The target is a heavy metal-associated domain-containing protein from Microbacterium: MTALRTQRRPNEAMKVEAMKGEAMNEQSYAVEGMTCAHCAGAVDREVRRIEGVADVRVDVAAGIVTVSSASAIADADVVAAVDDAGYTVVSGR

The starting binder is an antibody Fv: VH: QVQLKESGPGLVAPSQSLSITCTVSGFSLTSYHVNWIRQPPGKGLEWLGMIRRIGSSEYNSALKSRLSITKDNSKSQVFLKMNSLQTDDTARYYCARLSFHGGGKGGLDYWGQGTLVTVSA VL: DIQMTQTTSSLSASLGDRVTISCRASHDIGSYLNWYQQKPDGTLKLLIYYASNLQSGVPSRFSGSGSGTDYSLTISNLEQEDVATYFCQQRDSYPWTFGGGTKLEIK

Predicted structure:
């Protein structure tokens, strides 16, 4: 049971189109230490616990975590979640 | 050699506040989360919360309204404060370090000896 | 909250025995399960993390297994120093929770 209480619907949580371009925010973070596919699962799990997160994509080859949400997510919350997963955010643009 | 040691008041009256200090050595508070756990006499263990290496805190929701965990990295000290004590807050209070492993796979790898706090009129 | 259940609260065994302590989670915890030993003087020690990883410095006669909701700690070749209470703990979901403990005694 996750703190978010959200049932997980991977690819369907990204069904935001429709609007004048901004139904969903996307925020991307460079993450150090994420070198395998299992890393994606841990980061996904922790970042999805953040209130307001609709979807998470992890590109292990690029070391990039992308967070989709209706409203902007505080960078500090993503940094804490990635840290709890055992990795480190090195840039959060 | 990693060590943690709790220092607390021993005896506290009901309705008062508890303050416990965890002093750590052998590691930096900027590299590891530190957790607080309590154990009432003859009973099991209850996780109270933690302070992360990056400075944010996480609390057991059952206690969040009266609990504060803070730290001073330069003094190697972590602080637990709990308000509005009642007799059922009598317990041994421990601080413990969370090991850092990729994937979030760590456990509480070093514990202090614990300090007994008795809440009695 | 995830409830952790150790059905056996007390266990008595002989030196050299193989004992197994069970722990069940109310929900799947994805192997985010740790085992701790509490000696009679109250000191705590991590034995196993992430269901099956042996903590550095812990004797190899300790092992952990399980997945999903069902987990076990096994102590082979029981020694006198193993007299203690054993707790499982999940760190999958906040608040992190412990089982009620299993007290191990030597007959």
């Amino acid at each position: 049971m996750t703190a978010l209480r959200t049932q997980r619907r991977p690819n369907e949580a990204m069904k935001v189109e429709a609007m004048k371009g901004e139904a969903m925010n996307e925020q991307s973070y460079a993450v150090e230490g994420m070198t395998c596919a299992h890393c994606a699962g841990a980061v996904d799990r922790e970042v999805r616990r953040i209130e307001g997160v609709a979807d998470v994509r992890v590109d292990v080859a690029a070391g990039i975590v992308t967070v989709s949400s209706a409203s902007a997510i505080a960078d500090a919350d993503v940094v804490a979640a990635v840290d709890d997963a055992g990795y480190t955010v090195v840039s959060g643009r | 050699q990693v060590q943690l040691k709790e220092s607390g008041p021993g005896l506290v009256a009901p309705s008062q506040s508890l303050s416990i200090t965890c002093t750590v050595s052998g590691f930096s508070l900027t590299s590891y989360h530190v957790n607080w756990i309590r154990q009432p006499p003859g009973k099991g263990l209850e996780w109270l919360g933690m302070i992360r290496r990056i400075g944010s805190s996480e609390y057991n929701s059952a206690l969040k309204s009266r609990l504060s965990i803070t730290k001073d990295n330069s003094k190697s000290q972590v602080f637990l404060k709990m308000n509005s004590l009642q007799t059922d807050d009598t317990a041994r209070y421990y601080c413990a370090r969370l090991s850092f492993h990729g994937g979030g796979k760590g456990g509480l790898d070093y514990w202090g000896q614990g300090t007994l706090v008795t809440v009695s009129a | 909250d995830i409830q952790m259940t150790q059905t056996t609260s007390s266990l008595s065994a002989s030196l050299g025995d193989r004992v197994t302590i069970s722990c069940r989670a109310s929900h799947d915890i994805g192997s985010y399960l740790n085992w701790y030993q509490q000696k009679p003087d109250g000191t705590l020690k991590l034995l196993i993390y992430y269901a099956s990883n042996l903590q550095s410095g812990v004797p190899s006669r300790f092992s952990g297994s399980g997945s999903g909701t069902d987990y076990s700690l096994t102590i082979s070749n029981l020694e006198q120093e193993d007299v203690a209470t054993y707790f499982c703990q999940q760190r999958d979901s906040y608040p992190w929770t412990f089982g009620g403990g299993t007290k191990l005694e030597i007959k």

Binder residues are marked HC (heavy chain) or LC (light chain) and numbered sequentially along each chain. All structures and binding outcomes here are computed by a model rather than measured.

The site has an acidic and a basic side. Target D83 and D84 meet HC H33, R52 and R53, while target R45 and R49 meet LC D92. HC I54 rests on hydrophobic target V79 and A80, and the glycine-rich CDR-H3 loop follows target A85 to Y87.

## Mutant 1

What does HC R52N/F100N/G103W do?

Prediction: It is computed to be unfavorable, with no reliable pose. HC N52 cannot keep arginine's salt bridge to target D84, HC N100 lacks the ring that covers target G86, and tryptophan may crowd the backbone hydrogen bonds at HC 103.

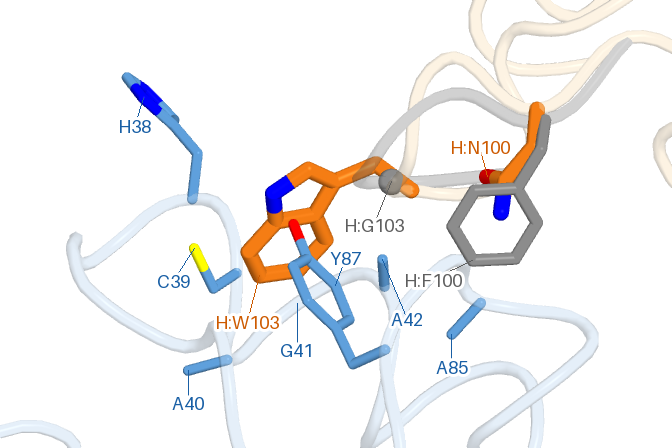
HC G103W/F100N is overlaid on the earlier pose, with old side chains gray, new ones orange and target residues, including H38, A85 and Y87, blue. The close-ups each come from a single predicted structure, whose polar contacts are dashed; only those that persist from model to model count as bonds in the text.

## Mutant 2

How does HC R53K/G102S/G103N fare?

Prediction: It is expected to destabilize the complex. Its placement is uncertain, but lysine may pair with target D83 less well than arginine, and replacing glycines may restrict the loop beside target A85.

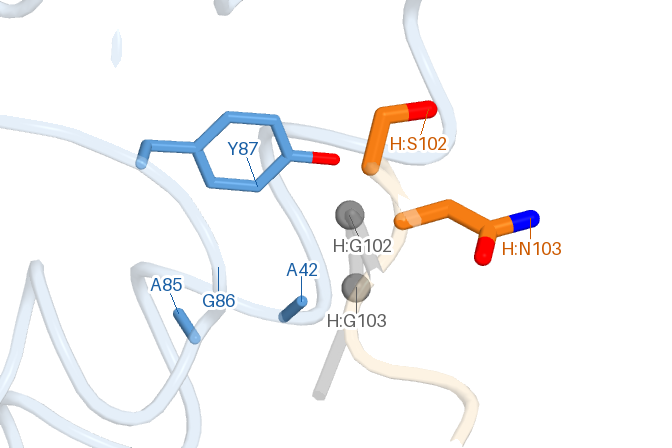
HC G102S/G103N is overlaid on the earlier pose near target A85, G86 and Y87.

## Mutant 3

What follows from HC H33R with LC G30E?

Prediction: The pair is computed to be unfavorable and cannot be placed confidently. Arginine may fit poorly where HC H33 hydrogen-bonds to target D83 and D84. LC G30 has no steady contact to lose, though glutamate could still matter.

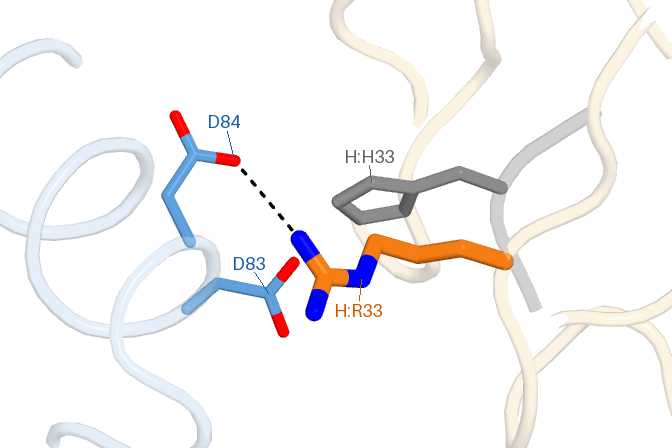
HC H33R is shown with target D83 and D84.

## Mutant 4

Does HC R52Y/G102D with LC Y94S help or hurt?

Prediction: These mutations are predicted to destabilize the complex, and no clear pose emerges. HC R52 forms a salt bridge with target D84 and LC Y94 hydrogen-bonds to it, so losing the arginine's charge is one plausible cause.

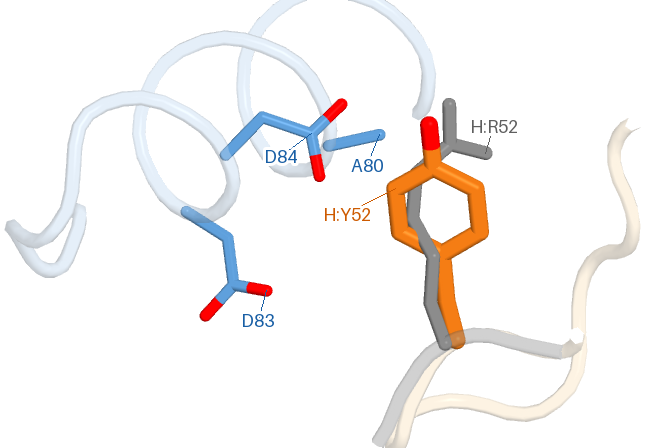
HC R52Y is laid onto the earlier pose beside target A80, D83 and D84.

## Mutant 5

What about HC R53Y/G102V with LC D92W?

Prediction: The computed effect is unfavorable, with an unresolved pose. Neutral aromatic rings cannot replace the salt bridges from HC R53 to target D83 and LC D92 to target R45, which may explain the result.

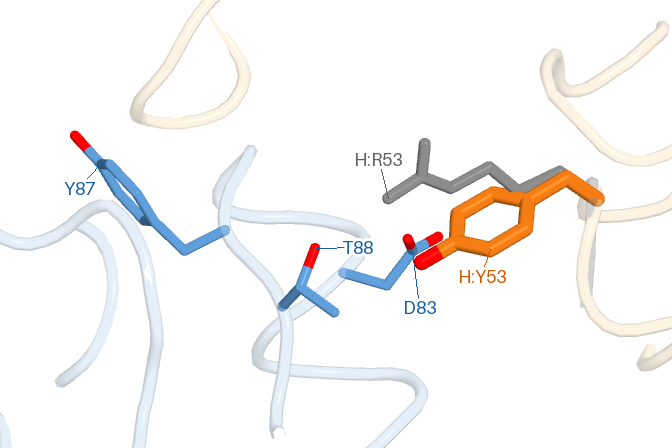
HC R53Y is laid onto the earlier pose beside target D83, Y87 and T88.

## Mutant 6

How does HC I54L with LC R91S/D92N compare?

Prediction: It is computed to be unfavorable, and its geometry is uncertain. LC N92 lacks the charge that pairs with target R45, while leucine's different branching may suit target V79 and A80 less well.

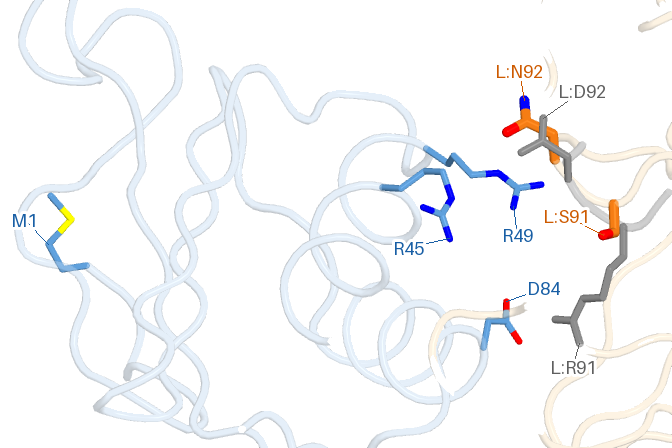
LC R91S/D92N appears with target R45, R49 and D84.

## Mutant 7

What happens with HC H33D/R53H?

Prediction: The model has this pair destabilizing the complex, without a dependable pose. Aspartate probably repels target D83 and D84, and mostly neutral histidine is a poor substitute for arginine in a salt bridge.

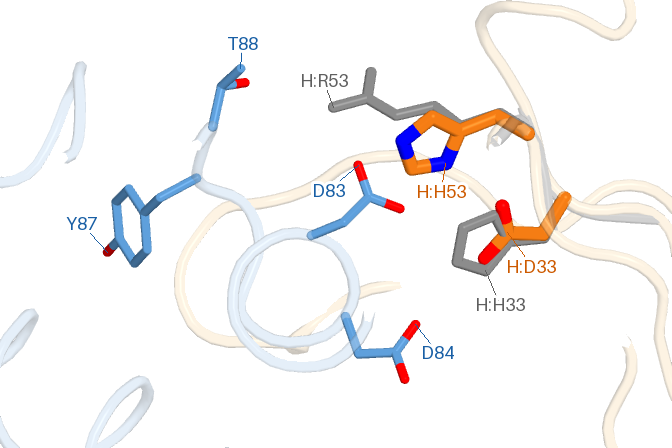
HC H33D/R53H is overlaid on the earlier pose near target D83 and D84.

## Mutant 8

What does HC H33K with LC S93D do?

Prediction: It is predicted to stabilize the complex and becomes the best design so far. HC K33 turns hydrogen bonds with target D83 and D84 into salt bridges, and LC D93 forms a salt bridge with target R49, which serine only grazes. HC R53 loses its packing on target D83. Either new charge match could explain the gain, and both mutations carry forward.

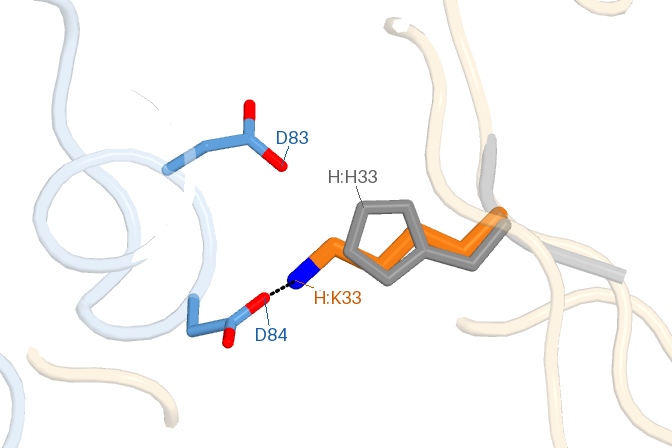
HC H33K is shown with target D83 and D84.

## Mutant 9

How does HC F100L with LC Y50W fare?

Prediction: It is computed to be strongly unfavorable, with no trustworthy pose. Leucine may not reproduce phenylalanine's flat packing against target G86 and Y87. LC Y50 has no steady contact, but added bulk there could contribute.

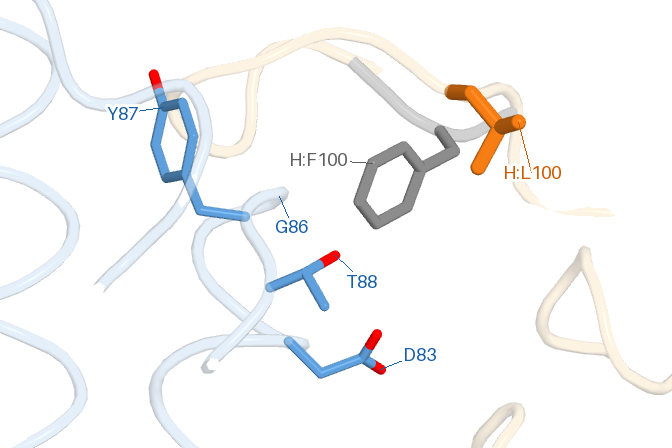
HC F100L appears with target D83, G86, Y87 and T88.

## Mutant 10

What is the effect of HC R52S/I54V?

Prediction: It is expected to destabilize the complex greatly. The pose is uncertain, but both side chains shrink, probably sacrificing the salt bridge to target D84 and packing on target V79 and A80.

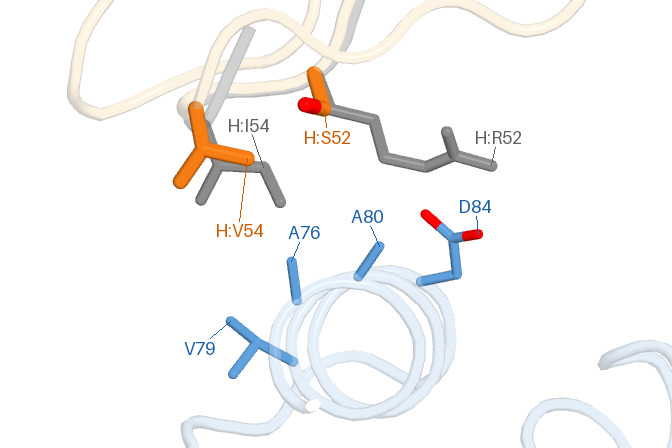
HC R52S/I54V is laid onto the earlier pose near target V79, A80 and D84.

## Mutant 11

Does HC H101K/G102F help or hurt?

Prediction: The computed outcome is strongly unfavorable, with no settled pose. The original residues only brush the target around A85 and G86, so lost contacts explain little. Phenylalanine may crowd or reshape the loop.

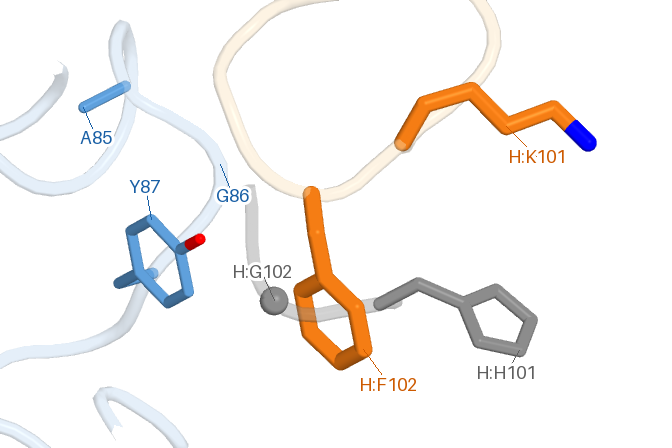
HC H101K/G102F is shown with target A85, G86 and Y87.

## Mutant 12

What about HC G104L with LC Y32N?

Prediction: The pair is predicted to destabilize the complex severely and cannot be positioned reliably. Leucine may distort the backbone that hydrogen-bonds to target A85, while asparagine removes the ring lying against target R45.

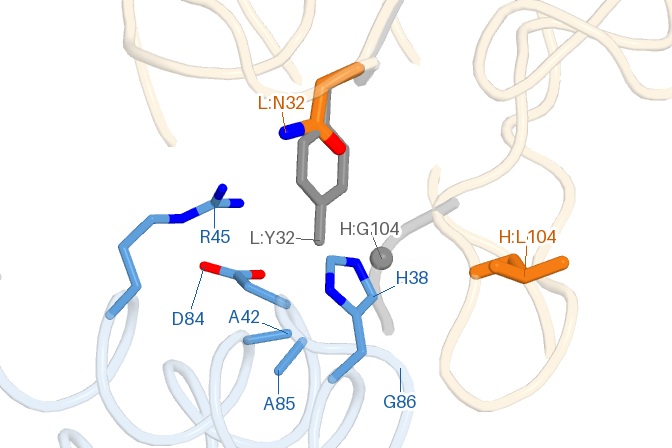
HC G104L and LC Y32N are overlaid on the earlier pose near target R45 and A85.

## Mutant 13

How does HC R53Q/G102L with LC Y94V compare?

Prediction: It is computed to be highly unfavorable, leaving the pose in doubt. Glutamine gives up the salt bridge to target D83, a plausible cause, since the other positions make only glancing contact.

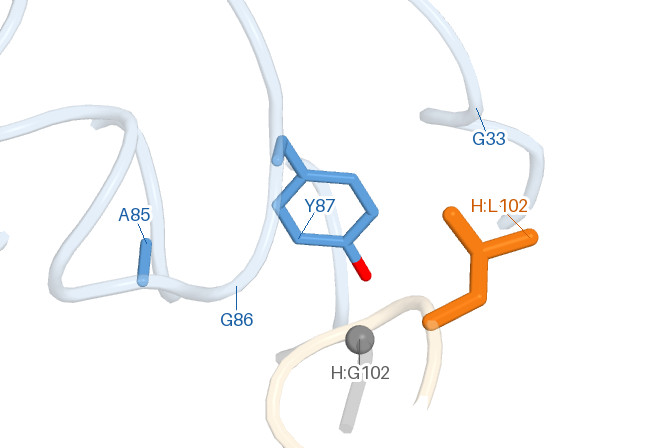
HC G102L appears with target G33, A85, G86 and Y87.

## Mutant 14

What happens with HC E58K/H101L/K105R?

Prediction: It is computed to be roughly neutral and is not kept. HC 58 and 105 make no steady target contact before or after, and HC 101 stays at the margin near target G86.

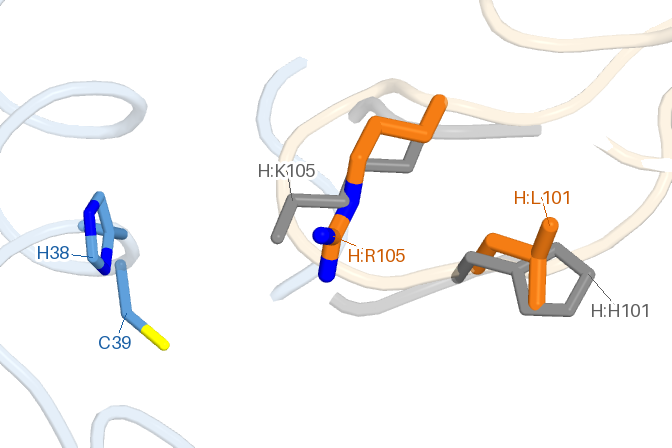
HC H101L/K105R is shown with target H38 and C39.

## Mutant 15

What does HC K33H/E58K/H101L do?

Prediction: It is predicted to stabilize the complex greatly and becomes the best design so far. HC H33 again hydrogen-bonds to target D83 and D84, and HC R53 and F100 gain packing on target D83. HC K58 and L101 make little or no contact.

Histidine may let its neighbors settle better than lysine does. However, mutant 14 also differs at HC 105, so the reversion is not isolated.

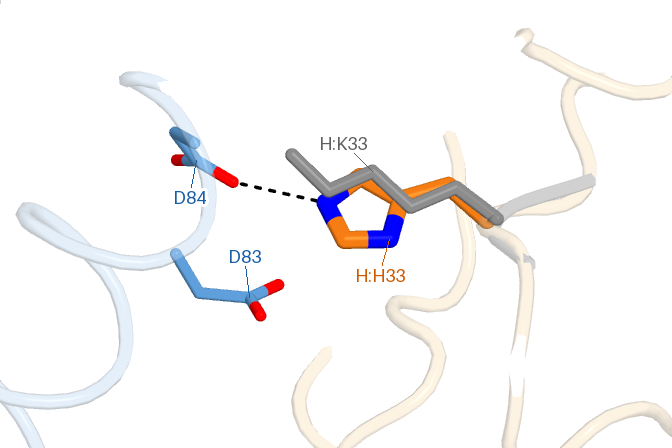
HC K33H appears with target D83 and D84.

## Mutant 16

How does HC S56T with LC Y32P fare?

Prediction: The computed effect is unfavorable. Proline loses tyrosine's hydrogen bond and packing with target R45. HC F100 also loses its packing on target D83, and HC G103 its backbone bond to target A85. HC 56 only skims target A80 either way, making proline the likelier cause.

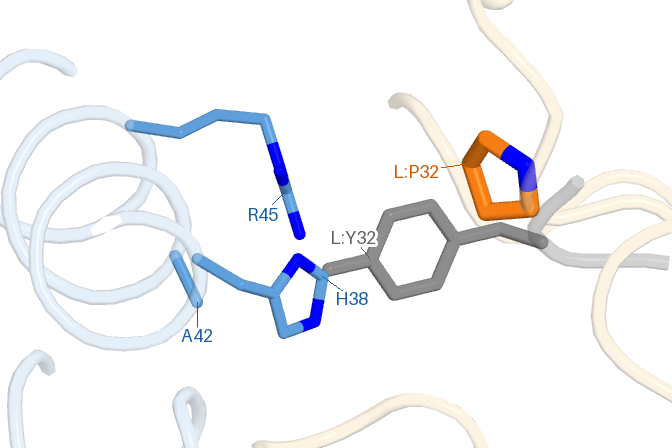
LC Y32P is shown with target H38, A42 and R45.

## Mutant 17

What follows from HC G102D with LC Y94S/W96Y?

Prediction: The set is computed to be favorable and is kept. HC D102 packs against target Y87, LC S94 has no steady contact, and LC Y96 grazes target D84. New salt bridges join HC K58 to target D84 and LC D92 to target R49, and HC K105 hydrogen-bonds to target H38.

These gains apparently outweigh losing the HC H33 hydrogen bond and HC R52 packing at target D84, plus HC I54 packing on target A80. Mutant 4 shares HC G102D and LC Y94S, which casts suspicion on its HC R52Y, although the backgrounds differ.

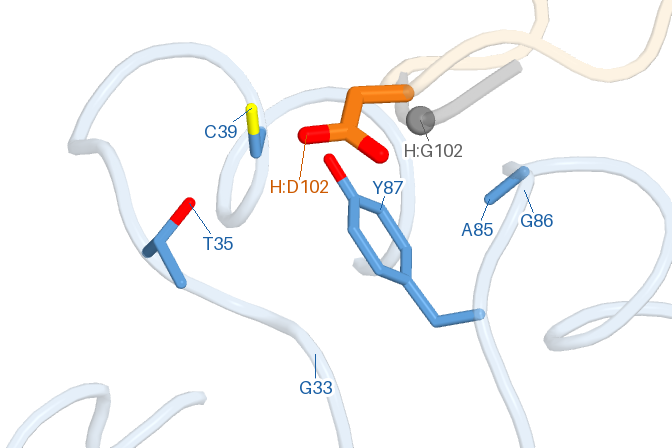
HC G102D appears with target G33, T35 and Y87.

## What the target wants

Mutant 17 is the best design overall, computed to be far more favorable than the start, with a confidently modelled interface. It carries HC E58K/H101L/G102D and LC S93D/Y94S/W96Y: VH: QVQLKESGPGLVAPSQSLSITCTVSGFSLTSYHVNWIRQPPGKGLEWLGMIRRIGSSKYNSALKSRLSITKDNSKSQVFLKMNSLQTDDTARYYCARLSFLDGGKGGLDYWGQGTLVTVSA VL: DIQMTQTTSSLSASLGDRVTISCRASHDIGSYLNWYQQKPDGTLKLLIYYASNLQSGVPSRFSGSGSGTDYSLTISNLEQEDVATYFCQQRDDSPYTFGGGTKLEIK

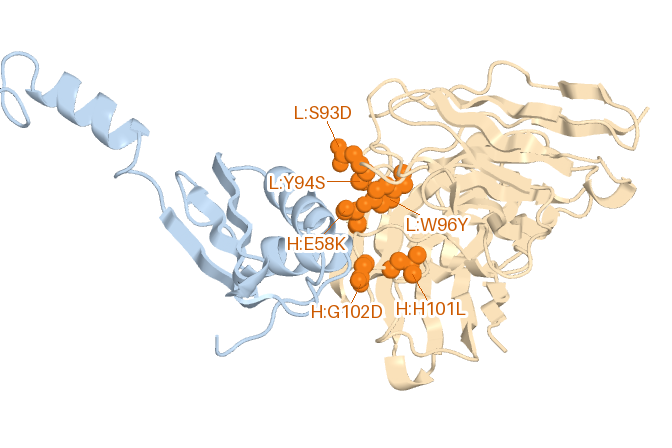
The final complex shows the target in pale blue, the binder in pale orange and mutated side chains as orange spheres.

The predictions favor complementary charges: arginines at HC 52 and 53 and lysine at HC 58 facing target D83 and D84, and aspartates at LC 92 and 93 facing target R45 and R49. More charge is not always favored, since the best designs keep histidine at HC 33.

They also favor hydrophobic HC I54 against target V79, aromatic HC F100 and LC Y32 against target G86 and R45, and glycines at HC 103 and 104 for backbone bonding to target A85. HC D102 and K105 extend the interface to target Y87 and H38. Avoid neutralizing the salt bridges, removing those rings or putting bulky residues at HC 102 to 104. Because every mutant combines mutations, these single-position preferences remain inferences.